Designing a minibinder against ribosomal protein uS19

The target is uS19, a protein of the small ribosomal subunit, from Elusimicrobium minutum. The binding site combines a set of strands, which offer hydrophobic side chains and exposed backbone, with neighbouring helical residues and loops, including a long stretch toward the C terminus.

Target sequence: MGRSTKKGPFIDNNLLEKVQKMNTSSEKKPIKTWARACTIVPEFIGHTFMVHNGKKFLPVYITERMVGHKLGEFSFTRVFKTHGGMTKESTALK

The starting binder has 70 residues and three helices: GEEEEEEEEYRMIFEMFYQQINSIVHYLKAEGISASEENAREKFIELFGEDMDDFQMRILYDVLEEFFSQ

None of these binders has been made or assayed, so all structures and binding effects are predictions.

At the start, binder helix 1 supplies most of the interface. Its Met12, Ile13, Met16 and Phe17 meet the target loop bearing Phe76, Val79 and Phe80. Binder Ser23 sits against target Pro59 and Val60 and hydrogen bonds to the backbone of Tyr61, while binder Tyr27 covers target Pro30, Met50 and Pro59. From helix 2, binder Leu47 and Phe48 rest on target Leu58.

Each variant is built from the best design so far, the incumbent, and compared with it. Replacements are always in the binder, and the residues they touch are the target's.

1. The first variant changes Glu2 to Pro, Glu8 to Arg and Asn22 to Glu. Neither original glutamate has a stable target contact, and Asn22 only grazes Tyr61. Predicted affinity is about the same, so the starting design stays. Glu22 lies more fully against target Tyr61, with no evident benefit, and the other two positions remain free.

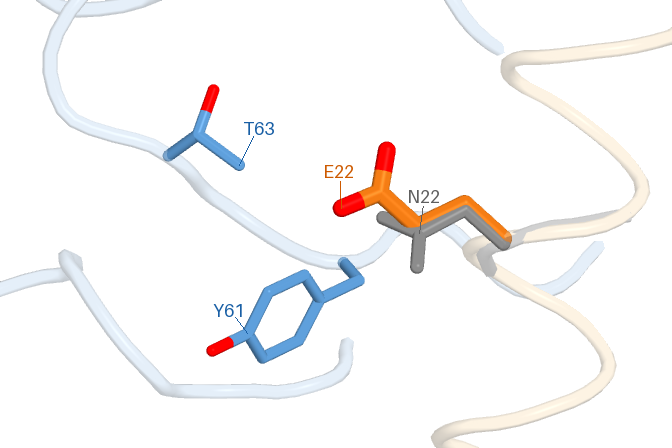
Asn22 to Glu beside target Tyr61 and Thr63, with the old side chain gray, the new one orange and target residues blue. Only one of the repeated predictions is pictured each time, with dashes for its possible hydrogen bonds; the text counts only contacts that most of the models share.

2. Glu9 to Gln is paired with Gln56 to Asp. Glu9 has no regular partner, while Gln56 hydrogen bonds to the backbone of target Phe80. The pair leaves predicted affinity essentially unchanged and is dropped. Gln9 reaches target Phe80 and His83, but Asp56 loses the backbone bond, so a gain and a loss may cancel.

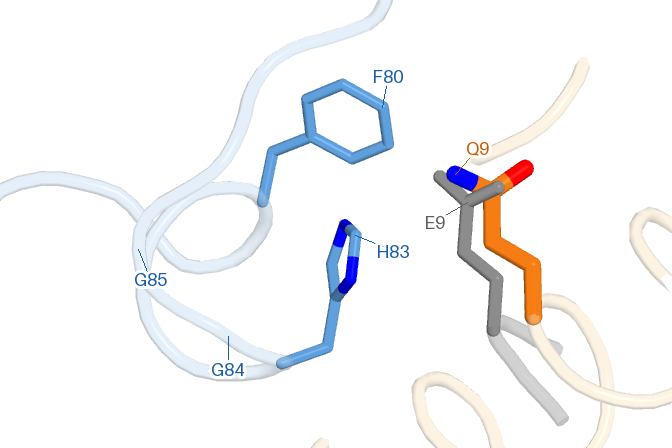
Glu9 to Gln, with target Phe80, His83, Gly84 and Gly85.

3. Here the replacements are Glu8 to Arg, Gln20 to Arg and Phe48 to Tyr. Glu8 is off the interface, Gln20 bonds to the backbone of target Pro59, and Phe48 touches Leu58 and Val79. Predicted affinity increases, and this becomes the incumbent. In a shifted pose, Arg20 bonds to the backbone of target Phe76, Tyr48 meets Leu58 and Thr77, and binder Asp51 gains a hydrogen bond to Thr77. Arginine's reach and hydrogen bond donors plausibly suit the loop's backbone carbonyls. Arg8 makes no contact, but the effects of the replacements cannot be separated.

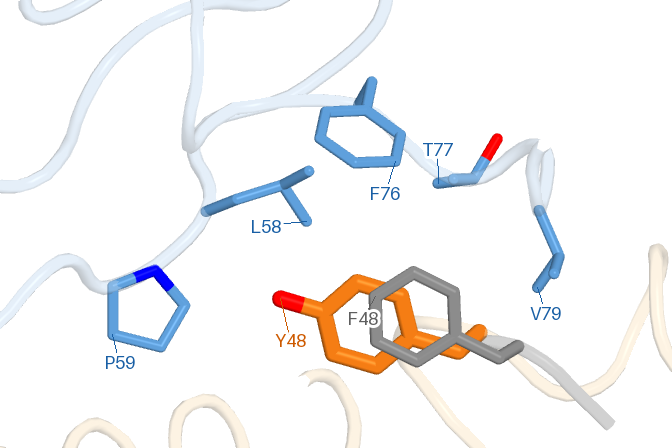
Phe48 to Tyr among target Leu58, Pro59, Phe76, Thr77 and Val79.

4. Gln19 to Asn comes with Arg20 to Gln. Gln19 brushes target Arg65, and Arg20 holds the backbone of Phe76. There is a large decrease in predicted affinity. Asn19 hydrogen bonds to target Arg65, but Gln20 merely rests on Phe76, and binder Tyr48 leaves target Thr77 as the pose moves. Losing the arginine's backbone bond is a likely cause, although Asn19 may contribute.

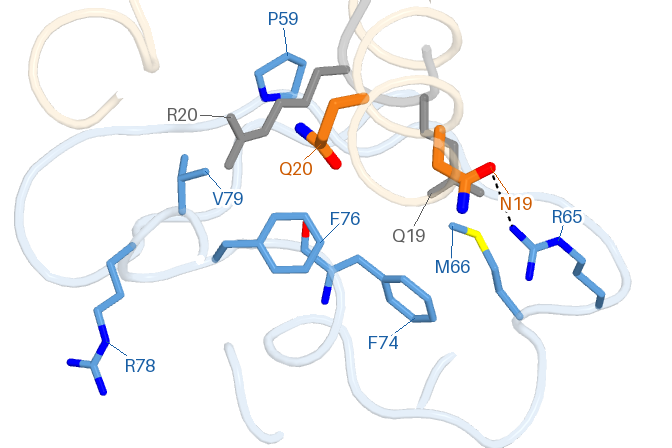
Arg20 to Gln and Gln19 to Asn, with target residues including Arg65, Met66 and Phe76.

5. This variant takes Glu9 to Thr, Glu15 to Asp and His26 to Tyr. Glu9 is unengaged, Glu15 forms a salt bridge with target Arg65, and His26 lies on Tyr61. Predicted affinity hardly moves, and the incumbent stays. The shorter Asp15 loses the bridge, Tyr26 keeps the ring contact, and Thr9 skims target Lys81 and His83. Either the bridge is worth little, or new contacts from binder Arg8 and Met12 to target His83 compensate.

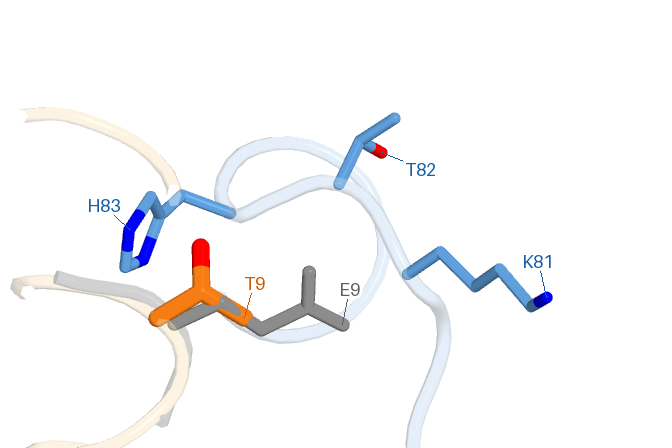
Glu9 to Thr near target Lys81, Thr82 and His83.

6. Next come Ile24 to Lys and Glu50 to Trp. Ile24 lightly touches target Pro59, and Glu50, in a binder loop, forms a salt bridge with Lys55. Predicted affinity decreases sharply. The binder cannot be placed reliably, so there are no new contacts to interpret. Tryptophan cannot keep the salt bridge, and lysine may put a charge where the binder needs hydrophobic packing; either could be responsible.

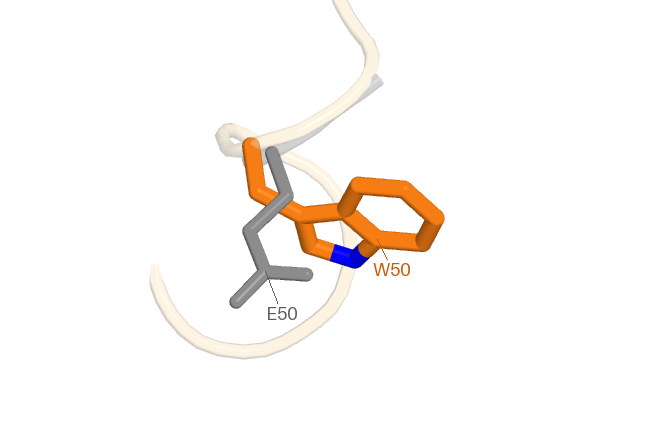
Glu50 to Trp, with the old binder superimposed on the new pose.

7. Glu2 to Tyr, Ala30 to Val and Gln56 to Ala are tried together. Glu2 has no partner, Ala30 touches target Pro30, and Gln56 just reaches Val79. With predicted affinity about level, none is kept. Val30 still meets target Pro30, while Tyr2 and Ala56 make no lasting contact. Position 30 seems to have room for a slightly larger side chain.

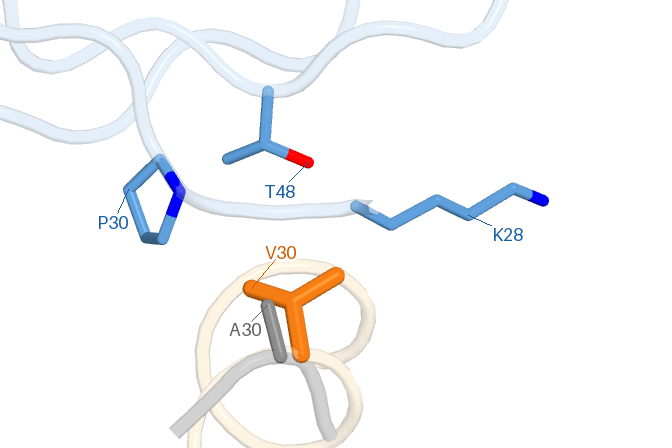
Ala30 to Val, with target Lys28, Pro30 and Thr48.

8. Glu2 to Tyr now accompanies Ser23 to Trp and Tyr48 to Trp. Glu2 is free, Ser23 fits against the target strand from Pro59 to Tyr61, and Tyr48 contacts Leu58 and Thr77. The result is a steep decrease in predicted affinity, with no trustworthy pose. An indole probably cannot fit where serine approaches the strand so closely, though the extra bulk at position 48 could also interfere.

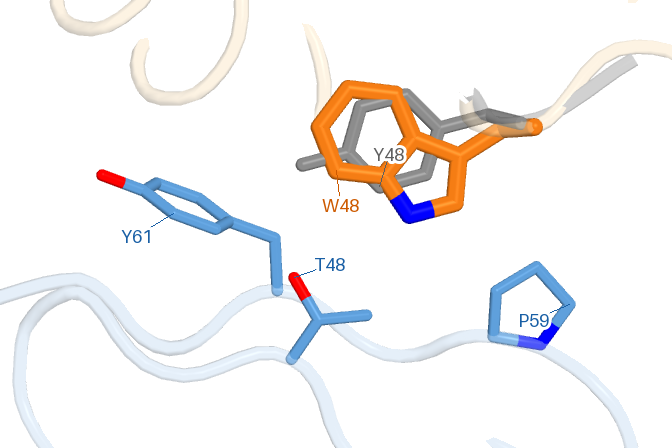
Tyr48 to Trp, with target Thr48, Pro59 and Tyr61 and the old binder overlaid on the new pose.

9. The replacements are Gln19 to Glu, Asn22 to Trp and Glu46 to Gly. The original residues make glancing contacts with target Arg65, Tyr61 and Lys56, respectively. Predicted affinity decreases. Glu19 gains a salt bridge to target Arg65 and Trp22 settles on Tyr61, so the contacts do not explain the loss. One possibility is that glycine destabilizes helix 2 next to binder Leu47.

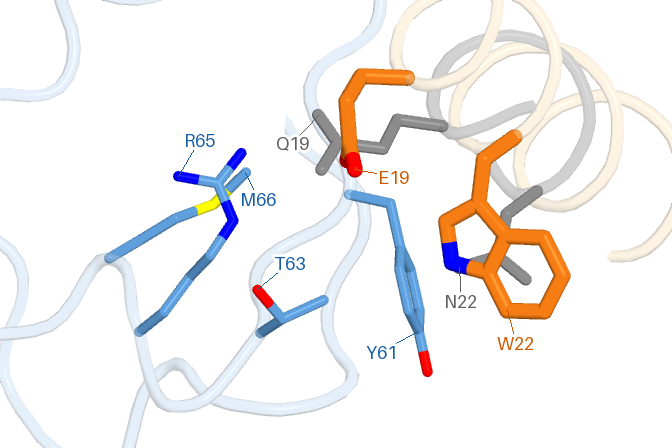
Asn22 to Trp and Gln19 to Glu, with target Tyr61, Thr63, Arg65 and Met66.

10. Asn22 to Glu returns alongside Glu31 to Met and Ile45 to Leu. Asn22 grazes target Tyr61, Glu31 lies against Pro30, and Ile45 is outside the interface. No appreciable change in predicted affinity follows, and the incumbent holds. Glu22 makes fuller contact with target Tyr61, Met31 stays on Pro30, and Leu45 remains uninvolved, suggesting that these positions tolerate some variation.

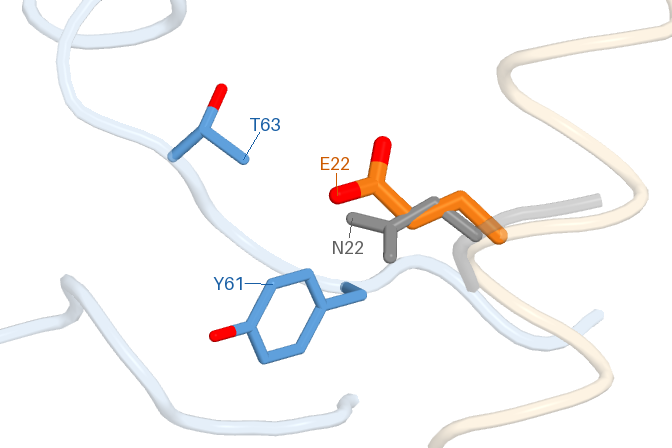
Asn22 to Glu next to target Tyr61 and Thr63.

11. This variant combines Ile13 to Val, Gln19 to Trp and Glu31 to Leu. Ile13 rests on target Val79, Gln19 brushes Arg65, and Glu31 touches Pro30. Together they decrease predicted affinity. Trp19 reaches target Val60, Phe74, Glu89 and Leu93, Val13 moves to Phe80, and Leu31 stays on Pro30. Meanwhile binder Met16, Ser23 and Tyr48 lose target Phe76, Val60 and Thr77, respectively. The large ring may win its contacts by displacing more useful ones.

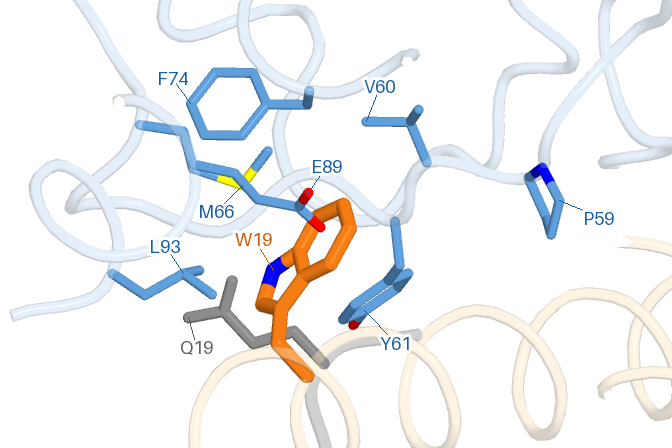
Gln19 to Trp among target residues including Val60, Phe74, Glu89 and Leu93.

12. Glu2 to Asp is combined with Ser23 to Asp. Only Ser23 contacts the target, at Pro59, Val60 and the Tyr61 backbone. Predicted affinity decreases greatly. Asp23 keeps those contacts, but the binder shifts, and its Ile13 and Met16 lose their packing around target Phe76 and Val79. Since position 2 stays out of contact, the likelier cause is the cost of burying a carboxylate against the strand.

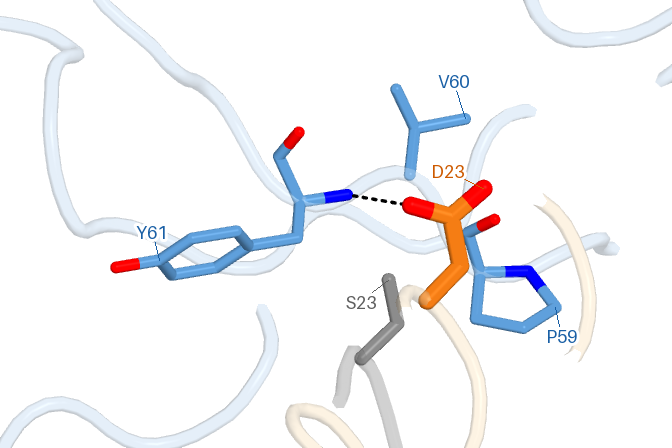
Ser23 to Asp against target Pro59, Val60 and Tyr61.

13. Arg20 to Leu and Glu31 to Phe replace one residue bonded to the target Phe76 backbone and another lying on Pro30. Predicted affinity shows a large decrease. Leu20 contacts target Phe76 and Phe80, and Phe31 contacts Pro30 and Met50, but binder Tyr27 and Tyr48 lose target Pro30 and Thr77. Leucine's side chain cannot hydrogen bond, which, as in variant 4, points to the value of Arg20. Phe31 may also crowd Tyr27.

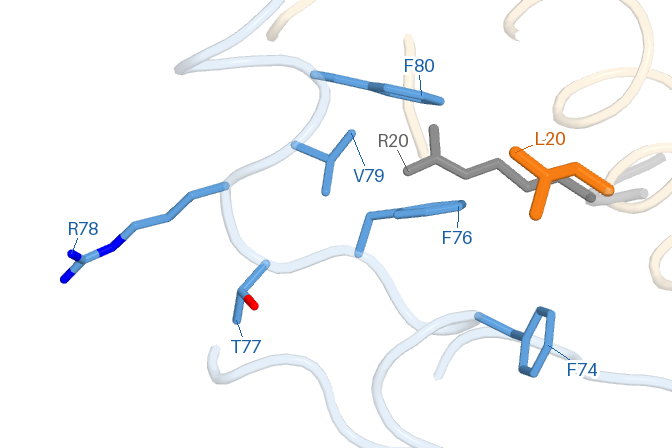
Arg20 to Leu beside target Phe74 and the loop from Phe76 to Phe80.

14. Glu9 to Gln, Met16 to Ile and Arg41 to Lys come together. Of the old residues, only Met16 has steady contacts, with target Phe76 and Val79. Predicted affinity increases slightly, making this the incumbent. Ile16 keeps both partners, Gln9 meets target Phe80, and Lys41 touches nothing on the target. In the adjusted pose, binder Arg20 adds a bond to the target Thr77 backbone, and binder Asp51 pairs with target Arg78. A closer fit to the loop may explain the gain, though no single replacement can be credited.

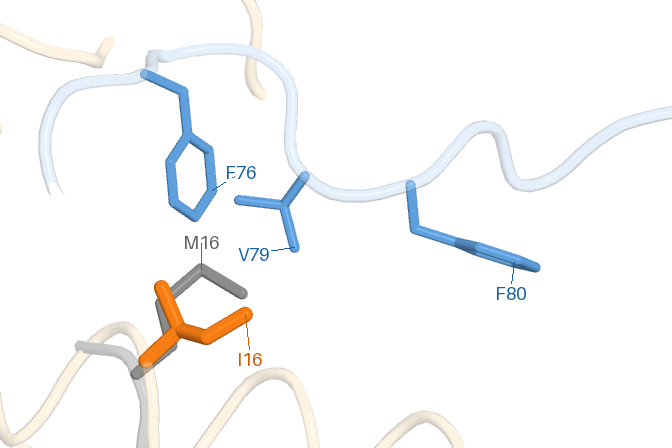
Met16 to Ile, with target Phe76, Val79 and Phe80.

15. Glu31 to Met is paired with Gln56 to Asp. In this incumbent, Glu31 only skims target Pro30, and Gln56 bonds to the Phe80 backbone. An increase in predicted affinity carries both replacements forward. Met31 lies against target Pro30, and Asp56 forms a salt bridge with Lys81, which binder Gln9 and Ile13 now also touch. Both replacements appeared in neutral variants (2 and 10), so their value probably depends on each other or on the surrounding sequence and pose.

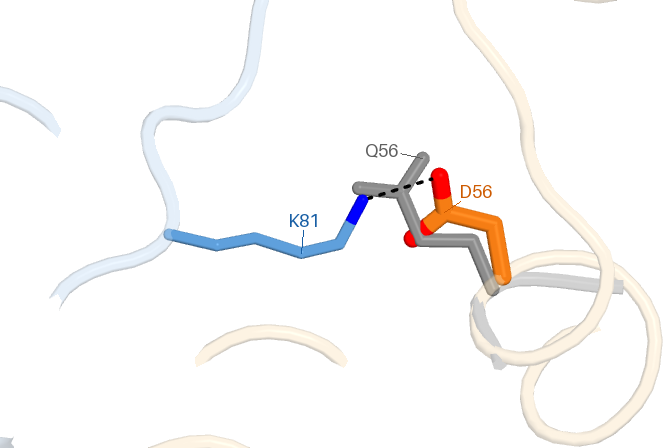
Gln56 to Asp with target Lys81, the old binder overlaid on the new pose.

16. The changes are Glu5 to Gln, Ser23 to Leu and Leu47 to Tyr. Glu5 touches target His83, and Ser23 sits on the strand. Leu47 contacts target Leu58 and Pro59 while its backbone bonds to Lys56. Predicted affinity decreases by a wide margin, and the placement of the binder becomes uncertain. This again fits a tight space at position 23, although Tyr47 could disrupt its own site.

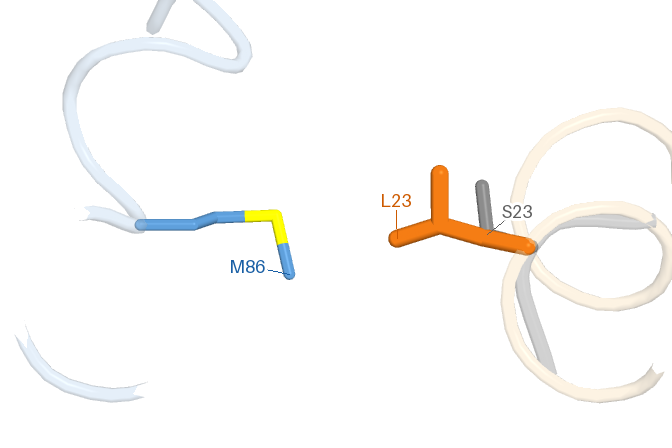
Ser23 to Leu with target Met86, the old binder superimposed on the new pose.

17. Ile13 to Val is tried with Tyr27 to Phe. Ile13 contacts target Val79 and Lys81, and Tyr27 covers Pro30, Met50 and Pro59. Predicted affinity is much the same, so the incumbent remains. Phe27 keeps the same partners, suggesting that the ring matters more than the hydroxyl, while the shorter Val13 only grazes its neighbours.

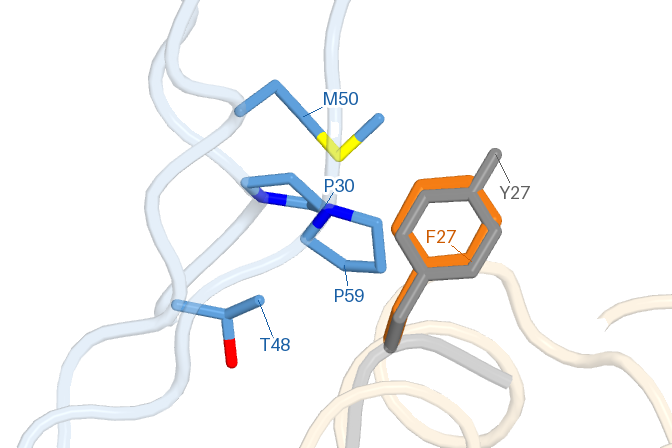
Tyr27 to Phe, with target Pro30, Thr48, Met50 and Pro59.

The best design overall is variant 15: GEEEEEERQYRMIFEIFYQRINSIVHYLKAMGISASEENAKEKFIELYGEDMDDFDMRILYDVLEEFFSQ

It carries Arg8, Arg20 and Tyr48 from variant 3, Gln9, Ile16 and Lys41 from variant 14, and its own Met31 and Asp56. Its predicted affinity is far above that of the start, and its interface is modelled with confidence.

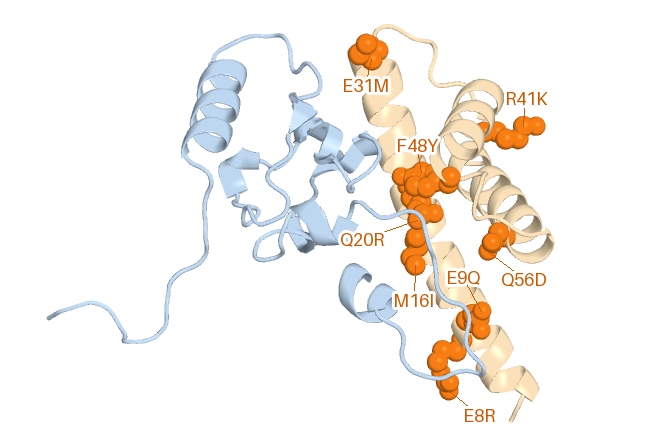
The final complex, with the target pale blue, the binder pale orange and side chains that differ from the start as orange spheres.

Along the target's strands, the predictions favor a small, neutral hydrogen bonding residue at binder position 23, an aromatic ring at 27, and Leu47 and Tyr48 over target Leu58. For the target's long loop, they favor arginine at binder position 20 to bond with the backbone of target Phe76 and Thr77, supported by aliphatic side chains at 13 and 16. The best design also places binder Met31 on target Pro30, and binder Asp53 and Asp56 beside target Lys81.

The predictions argue against bulk or charge at binder position 23, giving up Arg20, and combining Lys24 with Trp50. Every variant that replaces binder Gln19 also loses ground, though all of these warnings come from combined replacements. Added contacts alone are a poor guide, and the modelled affinity tends to be highest when the binder holds the strands and the loop backbone together.